# Side-chain replacements in a minibinder against the putative GTP-binding protein YjiA

Target, YjiA from Peptoniphilaceae: MKIIIVSGFLGSGKTTFIEKLSKKLDDAVILENDYAKANVDKDLLKNTGKEILSLEEGCICCSKQKDFATTVISIENTINPEYLIIEPTGLGYLSKIIDNISPIEYEKIKILKPIAIVDYYSIDKIMGEYKELFLDQIQNSSYILLSKTENISTEKIEKEVKKLEDLTKAKVFTSHYNDFDKKEWDSLIGEYDKESLIRGDYKHLHLDNLVYENVVFKDFNELGTNFNAVCQNRFGKLIRAKGLVNVEDKKIKVDVVDNKFSVEKYEGESFTNSLIFIGENLEEKSFDILFKK

Starting binder, 76 residues: MTEEEIEELMDKLQDLLDELGDEDDYVSYEALDGDEYVVNLHIYSDINWDELIASVFDIVEPYTGVKIVWAPYVKR

Predicted complex (target, then binder):
């Protein structure tokens, strides 16, 4: 069993990349790590046709780290896929994830070269606010793929690539992975040299995780007003939200990245009504008034 | 989604904001992965979100490869 870890900060496009990567692999299982009991990414990934397993952990840096390694062993013993794709939380320290599974690496379980997905537009913000986490993700990856670069000039992309190359030994791709040929896709596969791992004793980021189930909005005016308020950081610094909710009888996908919210009709087969907020110093009482129905 | 389609969509969405909002409300866009675009609706006015979101759903329905995001209230 060959393990591919796909890391990246919240909202970097890890799930989209994993969907495409999994379709290139004939025999793959996707393992997700989420803060909440309800896993919204699992519902979104069901379109891959791959088996999707969720790891119920409140935090990657919590006392439940041994459950991650035990889950990986259980997958090898029961399913034994050729590939295991791991999508950690976007707040996960890649060095800790690798350290948690490194002791179980043996002849039949191999860690491949880790991949980091980096949002082209968010680099400076993440470096300013979450520097240690971002550096851990890019310095412990072998490959860095930039997202959201389709309308960016090659010249601007190359400038950002050069800046990232000064921060990491990883190969930073200039081309977008949607433009990869078979040779480029195949080049992402290779054994990882764990001796190159850059470790820190990083503290867990002080982030609140608020989960609401059975969220039903009266109309889009309630939805829009409530998300407009929380995206302005009126009730704490909101970093991410995601959910599948109801507006009247409609199934709606809601997402927040970079203080902007999206509202889409949901047409997928799996629908688990839940709404997850991740942020700094979130005022639970205020969120309860807006979302606890 | 083609470059022609995104430009057409932007015109329709700006016309909608001019009708439902005020002259400070505007649209912008950026490319995402592949042929995908993100359209930002910048809302400065006190708008009826129910009417706005419903109208945006109708306008966007014939298009593929676009995500609509609502950039809440940023005063200049």
């Amino acid at each position: 069993m060959k393990i591919i870890i796909v890391s990246g900060f919240l909202g970097s496009g890890k799930t989209t990349f994993i969907e495409k990567l999994s379709k290139k692999l004939d025999d793959a299982v996707i393992l997700e790590n989420d803060y909440a009991k309800a896993n919204v990414d699992k519902d979104l990934l069901k379109n891959t046709g791959k088996e999707i397993l969720s790891l119920e952990e409140g935090c990657i840096c919590c006392s439940k780290q041994k459950d991650f390694a035990t889950t990986v062993i259980s997958i090898e013993n029961t399913i034994n896929p050729e590939y295991l794709i791991i999508e950690p939380t976007g707040l996960g320290y890649l060095s800790k994830i690798i350290d948690n599974i490194s002791p179980i690496e043996y002849e039949k379980i191999k860690i491949l070269k880790p991949i980091a997905i980096v949002d082209y537009y968010s680099i400076d913000k993440i470096m300013g606010e979450y520097k240690e986490l971002f550096l851990d993700q890019i310095q412990n990856s072998s490959y860095i793929l930039l997202s959201k670069t389709e309308n960016i000039s090659t010249e601007k992309i190359e400038k950002e690539v050069k800046k990232l190359e000064d921060l990491t030994k990883a190969k930073v791709f200039t081309s977008h992975y949607n433009d990869f040929d078979k040779k480029e896709w195949d080049s992402l596969i290779g054994e990882y040299d764990k001796e190159s791992l850059i470790r820190g004793d990083y503290k867990h980021l002080h982030l609140d995780n608020l989960v609401y189930e059975n969220v039903v909005f009266k109309d889009f005016n309630e939805l829009g007003t409530n998300f407009n308020a929380v995206c302005q950081n009126r009730f704490g610094k909101l970093i991410r939200a995601k959910g599948l909710v109801n507006v009247e009888d409609k199934k709606i996908k809601v997402d927040v990245v970079d203080n902007k919210f999206s509202v889409e009709k949901y047409e997928g087969e799996s629908f688990t009504n839940s709404l997850i907020f991740i942020g700094e110093n979130l005022e639970e009482k205020s969120f309860d008034i807006l979302f606890k129905k | 989604m083609t470059e022609e389609e995104i430009e057409e969509l932007m015109d329709k969405l700006q016309d909608l904001l001019d009708e439902l909002g005020d002259e400070d409300d505007y649209v912008s866009y950026e490319a995402l992965d592949g042929d995908e675009y993100v359209v930002n609706l910048h809302i400065y006015s006190d708008i009826n979100w129910d009417e706005l979101i419903a109208s945006v759903f109708d306008i966007v329905e014939p298009y593929t490869g676009v995500k609509i995001v609502w950039a809440p209230y940023v005063k200049r």

The site centres on a target helix running from Phe220 to Gln232 and a neighbouring strand, Lys260 to Lys265. The binder's second helix lies against target Phe220 and Asn221, while its third strand forms a backbone hydrogen bond with target Phe261. Throughout, residues numbered up to 76 belong to the binder and higher numbers to the target. All structures and effects on binding are computed predictions, not laboratory measurements.

## 1. Y29S/K67R

Binder Tyr29, in the first strand, has no stable target contact, while Lys67, in the third, forms a salt bridge with target Asp255. Our model estimates that the pair leaves binding about the same, so the starting design is retained. Ser29 also lacks a partner, and Arg67 trades the bridge for contact with Glu264, suggesting that this bridge is dispensable.

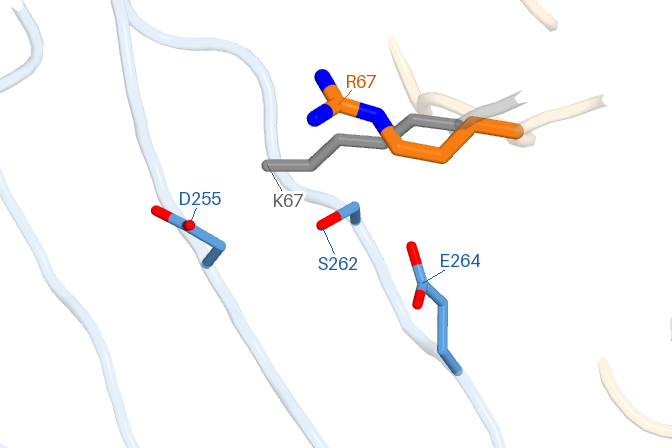
K67R near target Asp255, Ser262 and Glu264, with the old side chain gray, the new one orange and target residues blue. Here and below, any dashes link polar atoms that lie close in one sampled model; some don't hold up in repeat predictions, and the text doesn't count them.

## 2. I53V

Ile53, in the binder's second helix, rests against target Phe220. I53V is likely a setback for predicted binding and is dropped. Val53 meets Gly224 instead, and the binder shifts, gaining hydrogen bonds to Thr225 but losing those to Asn221 and Lys260. Isoleucine's extra carbon may help seat the helix on Phe220.

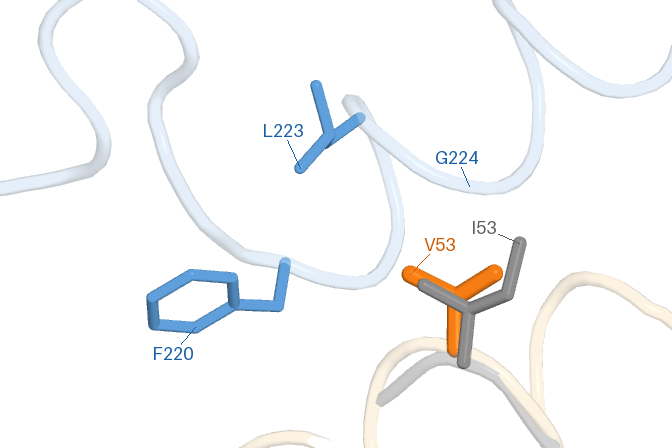
I53V with target Phe220, Leu223 and Gly224, the old binder superimposed on the new pose.

## 3. D50K/V74P

Asp50, in the second helix, touches target Phe220 and Asn221 and hydrogen-bonds to the Phe220 backbone, close to acidic Asp219. Loop residue Val74 has no persistent contact. Think of D50K/V74P as a large upgrade to predicted binding; it becomes the best design so far.

Lys50 lies against Asp219, Phe220 and Asn221, and Pro74 grazes Gln232. Binder Tyr73 gains a backbone hydrogen bond to Gln232, and Trp70 reaches Val263. Lysine probably relieves charge repulsion and proline may stiffen the loop, but their contributions are not separated here.

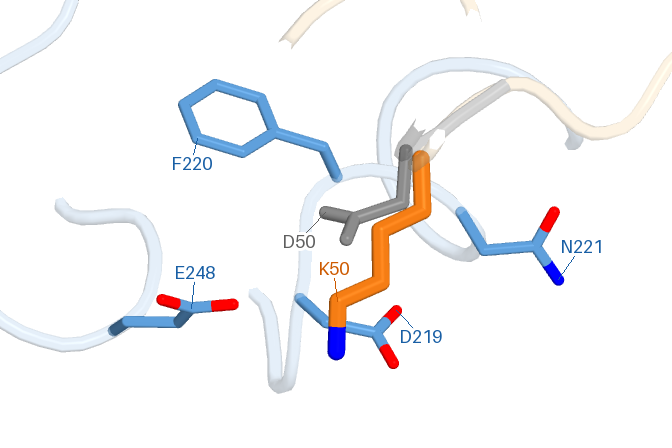
D50K with target Asp219, Phe220, Asn221 and Glu248.

## 4. P72K

Pro72, in the third strand, nestles among target Asn228, Cys231, Gln232 and Phe261. If P72K is made, binding is predicted to be far poorer, so proline stays. Lys72 keeps only the Asn228 contact, and the backbone hydrogen bonds to Asn221 and Gln232 disappear. A compact ring seems to fit this niche better than a long, charged chain.

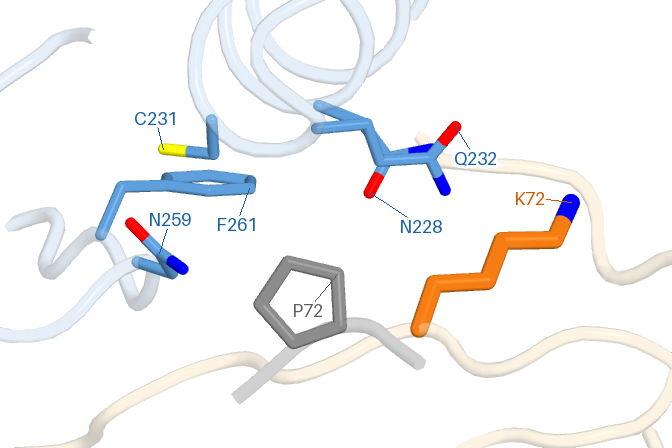
P72K with target Asn228, Cys231, Gln232 and Phe261.

## 5. F57M

Phe57, in the second helix, contacts target Phe220, Ile252, Val263 and Lys265. Our model estimates that F57M diminishes binding, and it is set aside. Met57 retains only Phe220 and Lys265, while binder Trp70 loses touch with Ser262 and Val263. Flexible methionine probably covers this largely nonpolar patch less fully than a broad ring does.

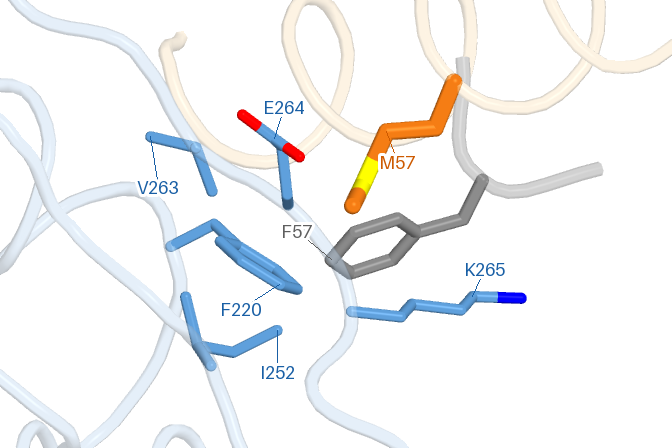
F57M with target Phe220, Ile252, Val263 and Lys265.

## 6. N40R/A71G

Asn40, in the second strand, hydrogen-bonds to target Lys260, which Ala71 in the third strand also touches. N40R/A71G is likely a major setback for modelled binding and is discarded. The mutant cannot be placed reliably on the target. Arginine could repel Lys260 and glycine could loosen the strand; either or both may be responsible.

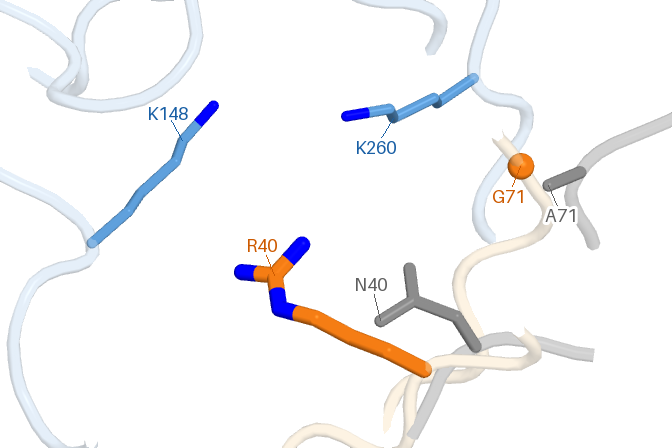
N40R/A71G with target Lys148 and Lys260.

## 7. N48H/I68Y

Loop residue Asn48 lightly touches target Asn221, and Ile68 in the third strand skims Phe261, Ser262 and Val263. Think of this pair as a steep downgrade to predicted binding; neither replacement is kept. No dependable arrangement of the complex emerges, and the faint original contacts do not explain so large a loss.

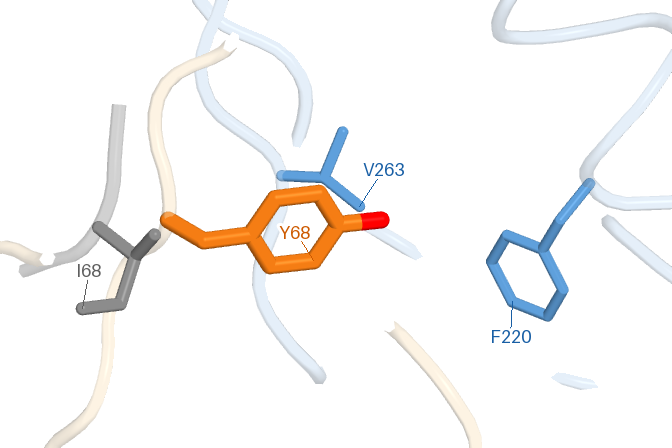
I68Y with target Phe220 and Val263.

## 8. K50M

Binder Lys50 sits against target Asp219, Phe220 and Asn221. With K50M, binding is expected to be much poorer, so lysine remains. Met50 still touches Asp219 and Asn221 but loses Phe220. Because methionine is similarly long but neutral, the result suggests that this acidic neighbourhood favors a positive charge, beyond the mere absence of a negative one.

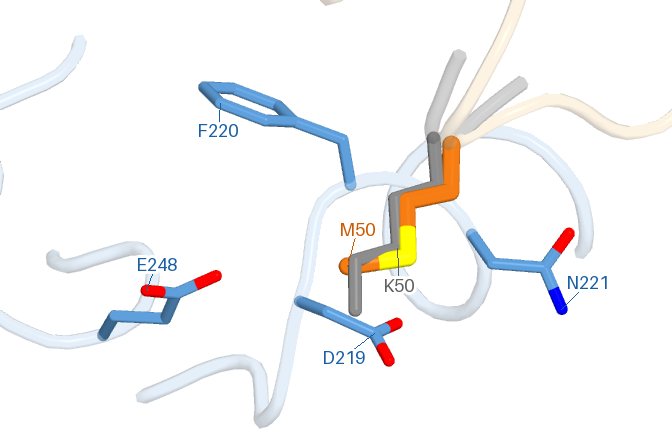
K50M with target Asp219, Phe220, Asn221 and Glu248.

## 9. W49E

Trp49, in the second helix, covers target Gly224, Asn228 and Phe261 and makes a backbone hydrogen bond to Asn221. Our model estimates that W49E sharply diminishes binding, and it is rejected. The binder's position becomes uncertain. Tryptophan plausibly fills the space over Gly224, which has no side chain, whereas glutamate would cover less and bury a charge.

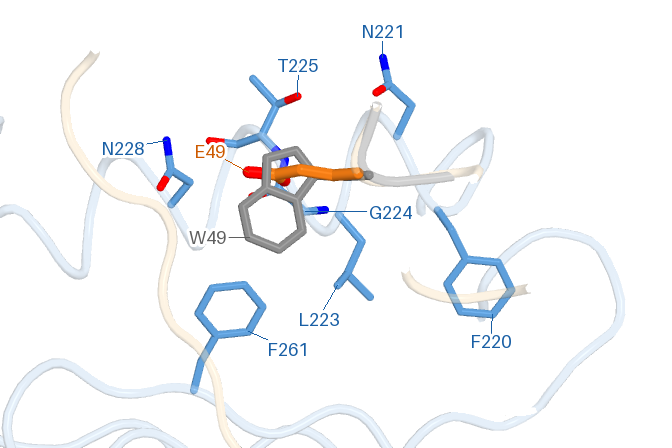
W49E superimposed on the earlier pose, with target Asn221, Gly224, Asn228 and Phe261.

## 10. N48H/W70N

Binder Asn48 brushes target Asn221. Trp70, in the third strand, pairs backbone to backbone with Phe261 and contacts Phe261, Ser262 and Val263. N48H/W70N is likely a severe setback for computed binding and is not adopted. The model finds no trustworthy placement. Losing the aromatic ring may matter, but N48H, also present in mutant 7, could contribute.

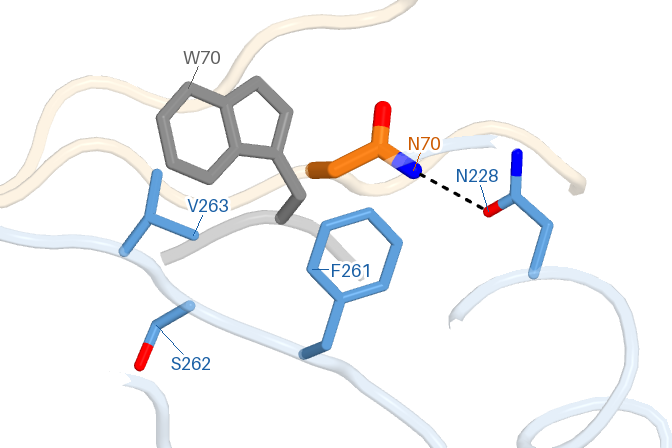
W70N with target Asn228, Phe261, Ser262 and Val263.

## 11. K67Y/I68L

In the third strand, Lys67 forms its salt bridge with target Asp255, and Ile68 makes glancing contact with Phe261 through Val263. Think of K67Y/I68L as a large downgrade to predicted binding; it is left behind. The binding mode is unresolved. Mutant 1 tolerates losing the bridge, so lost positive charge, added bulk or altered branching at position 68 are more plausible causes.

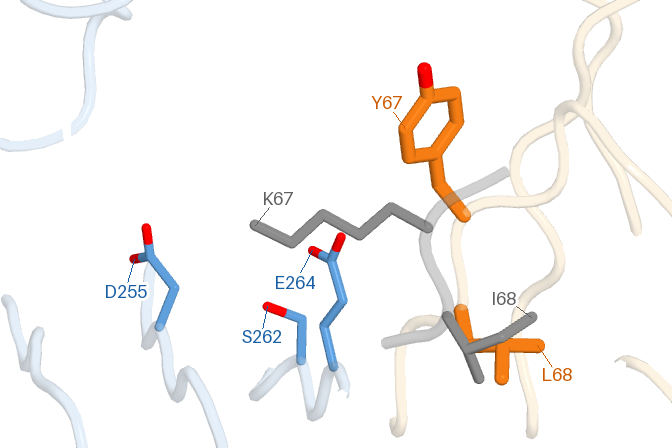
K67Y/I68L with target Asp255, Ser262 and Glu264.

## 12. A31R

Ala31, in the first strand, just reaches target Asn151. If A31R is made, predicted binding is comparable, and the best design so far stands. Arg31 touches Asn151 just as lightly, probably leaving most of its length in solvent.

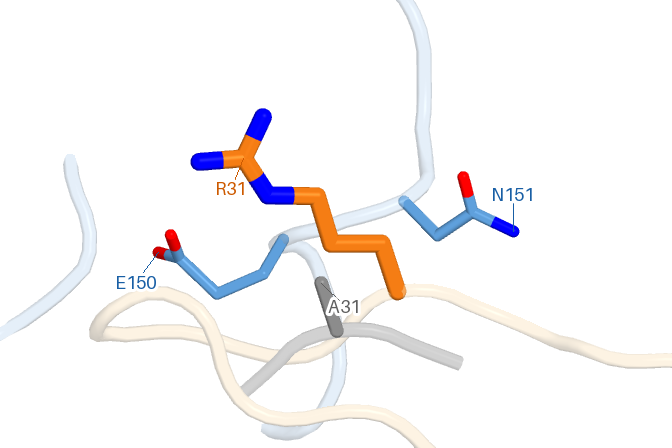
A31R with target Glu150 and Asn151.

## 13. A54L

Ala54, in the second helix, makes no consistent contact with the target. Our model estimates that A54L boosts binding, and it is carried forward. Leu54 reaches target Phe220, while binder Trp49 gains contact with Asn221 and Lys50 with Glu248. The longer nonpolar side chain probably helps Ile53 and Phe57 shield the Phe220 ring from water.

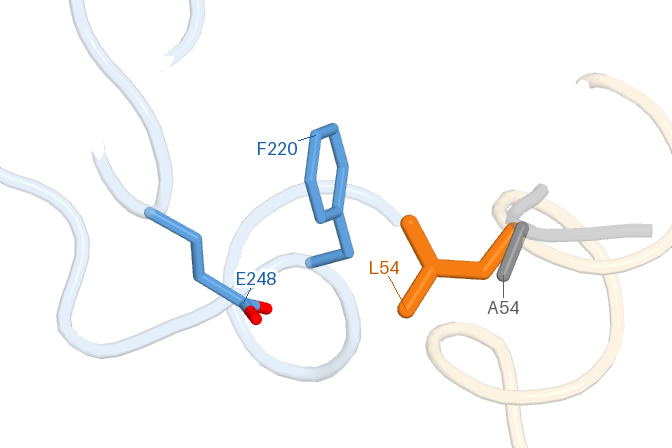
A54L with target Phe220 and Glu248.

## 14. W70Y

In the best design so far, Trp70 lies against target Phe261 and Ser262 and pairs with the Phe261 backbone. W70Y is likely an improvement in predicted binding and is kept. Tyr70 preserves the pairing and contacts Phe261 and Val263, and binder Ile53 now reaches Val263 too. The smaller ring may let helix and strand settle more closely onto the target.

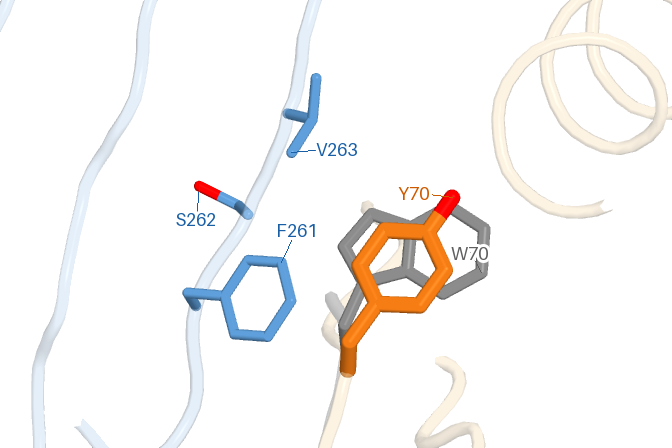
W70Y with target Phe261, Ser262 and Val263.

## 15. Y70E

Binder Tyr70 spans target Phe261 and Val263 while hydrogen-bonding to the Phe261 backbone. With Y70E, binding is expected to be far poorer, so tyrosine stays. Glu70 keeps its Phe261 interactions but exchanges Val263 for Lys260, and the binder shifts. Ile68 gains backbone pairing with Val263, yet Trp49 loses its hold on Asn221, Gly224 and Thr225. Extra strand pairing apparently cannot make up for lost aromatic packing.

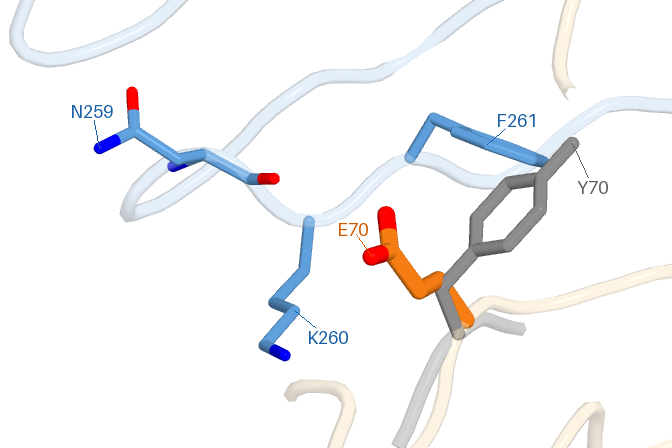
Y70E with target Asn259, Lys260 and Phe261, the old binder superimposed on the new pose.

## 16. E36W/A71S

Glu36, in the second strand, has no lasting target contact, while Ala71 rests against target Lys260. Think of E36W/A71S as roughly neutral for predicted binding; it is not taken up. Trp36 only grazes Asn151, Ser71 makes slight contact with Lys260, and binder Asn40 loses its hydrogen bond to Lys260. That bond may contribute little, although the replacements could offset each other.

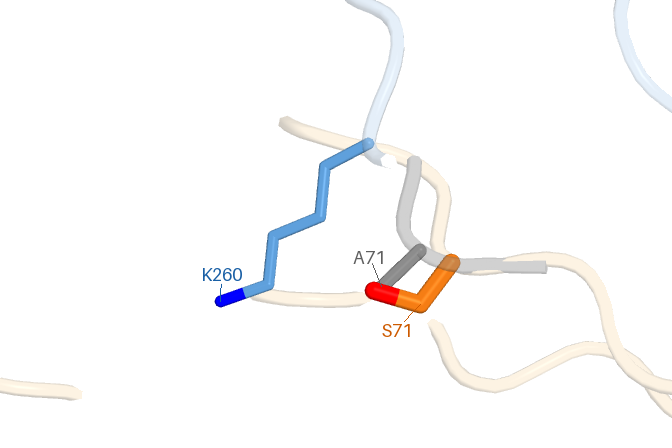
A71S with target Lys260.

## The best design and what the target favors

The best design overall carries D50K/A54L/W70Y/V74P. It is predicted to bind far better than the start, and its interface is modelled with confidence.

Final binder: MTEEEIEELMDKLQDLLDELGDEDDYVSYEALDGDEYVVNLHIYSDINWKELILSVFDIVEPYTGVKIVYAPYPKR

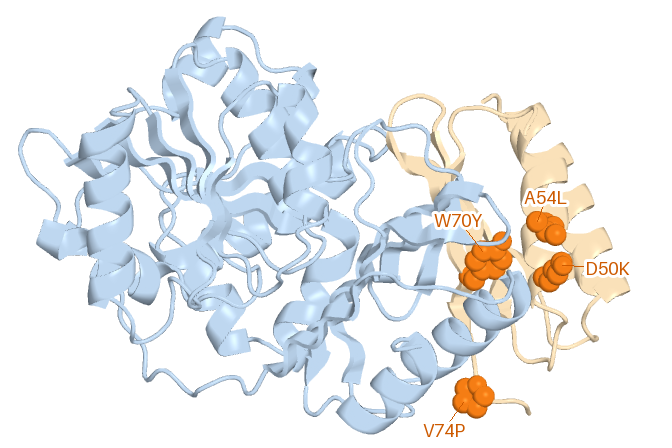
The final complex, with the target pale blue, the binder pale orange and side chains that differ from the start as orange spheres.

The predictions favor a nonpolar face on the binder's second helix: Ile53, Leu54 and Phe57 around target Phe220, and Trp49 over Gly224, Asn228 and Phe261. They also favor a positive side chain at position 50, where lysine forms a salt bridge with target Glu248 in the final model.

Along the third strand, they favor backbone pairing with target Phe261, an aromatic residue at position 70 (tyrosine over tryptophan) and compact Pro72, followed by a loop whose backbone reaches Gln232.

Peripheral positions 29, 31 and 36 appear tolerant but show no gain. The predictions argue against trimming Ile53, removing the ring of Phe57, neutralizing Lys50, or placing glutamate at 49 or 70 or lysine at 72. Positions 40, 48, 67, 68 and 71 call for caution, although the evidence there comes only from paired replacements.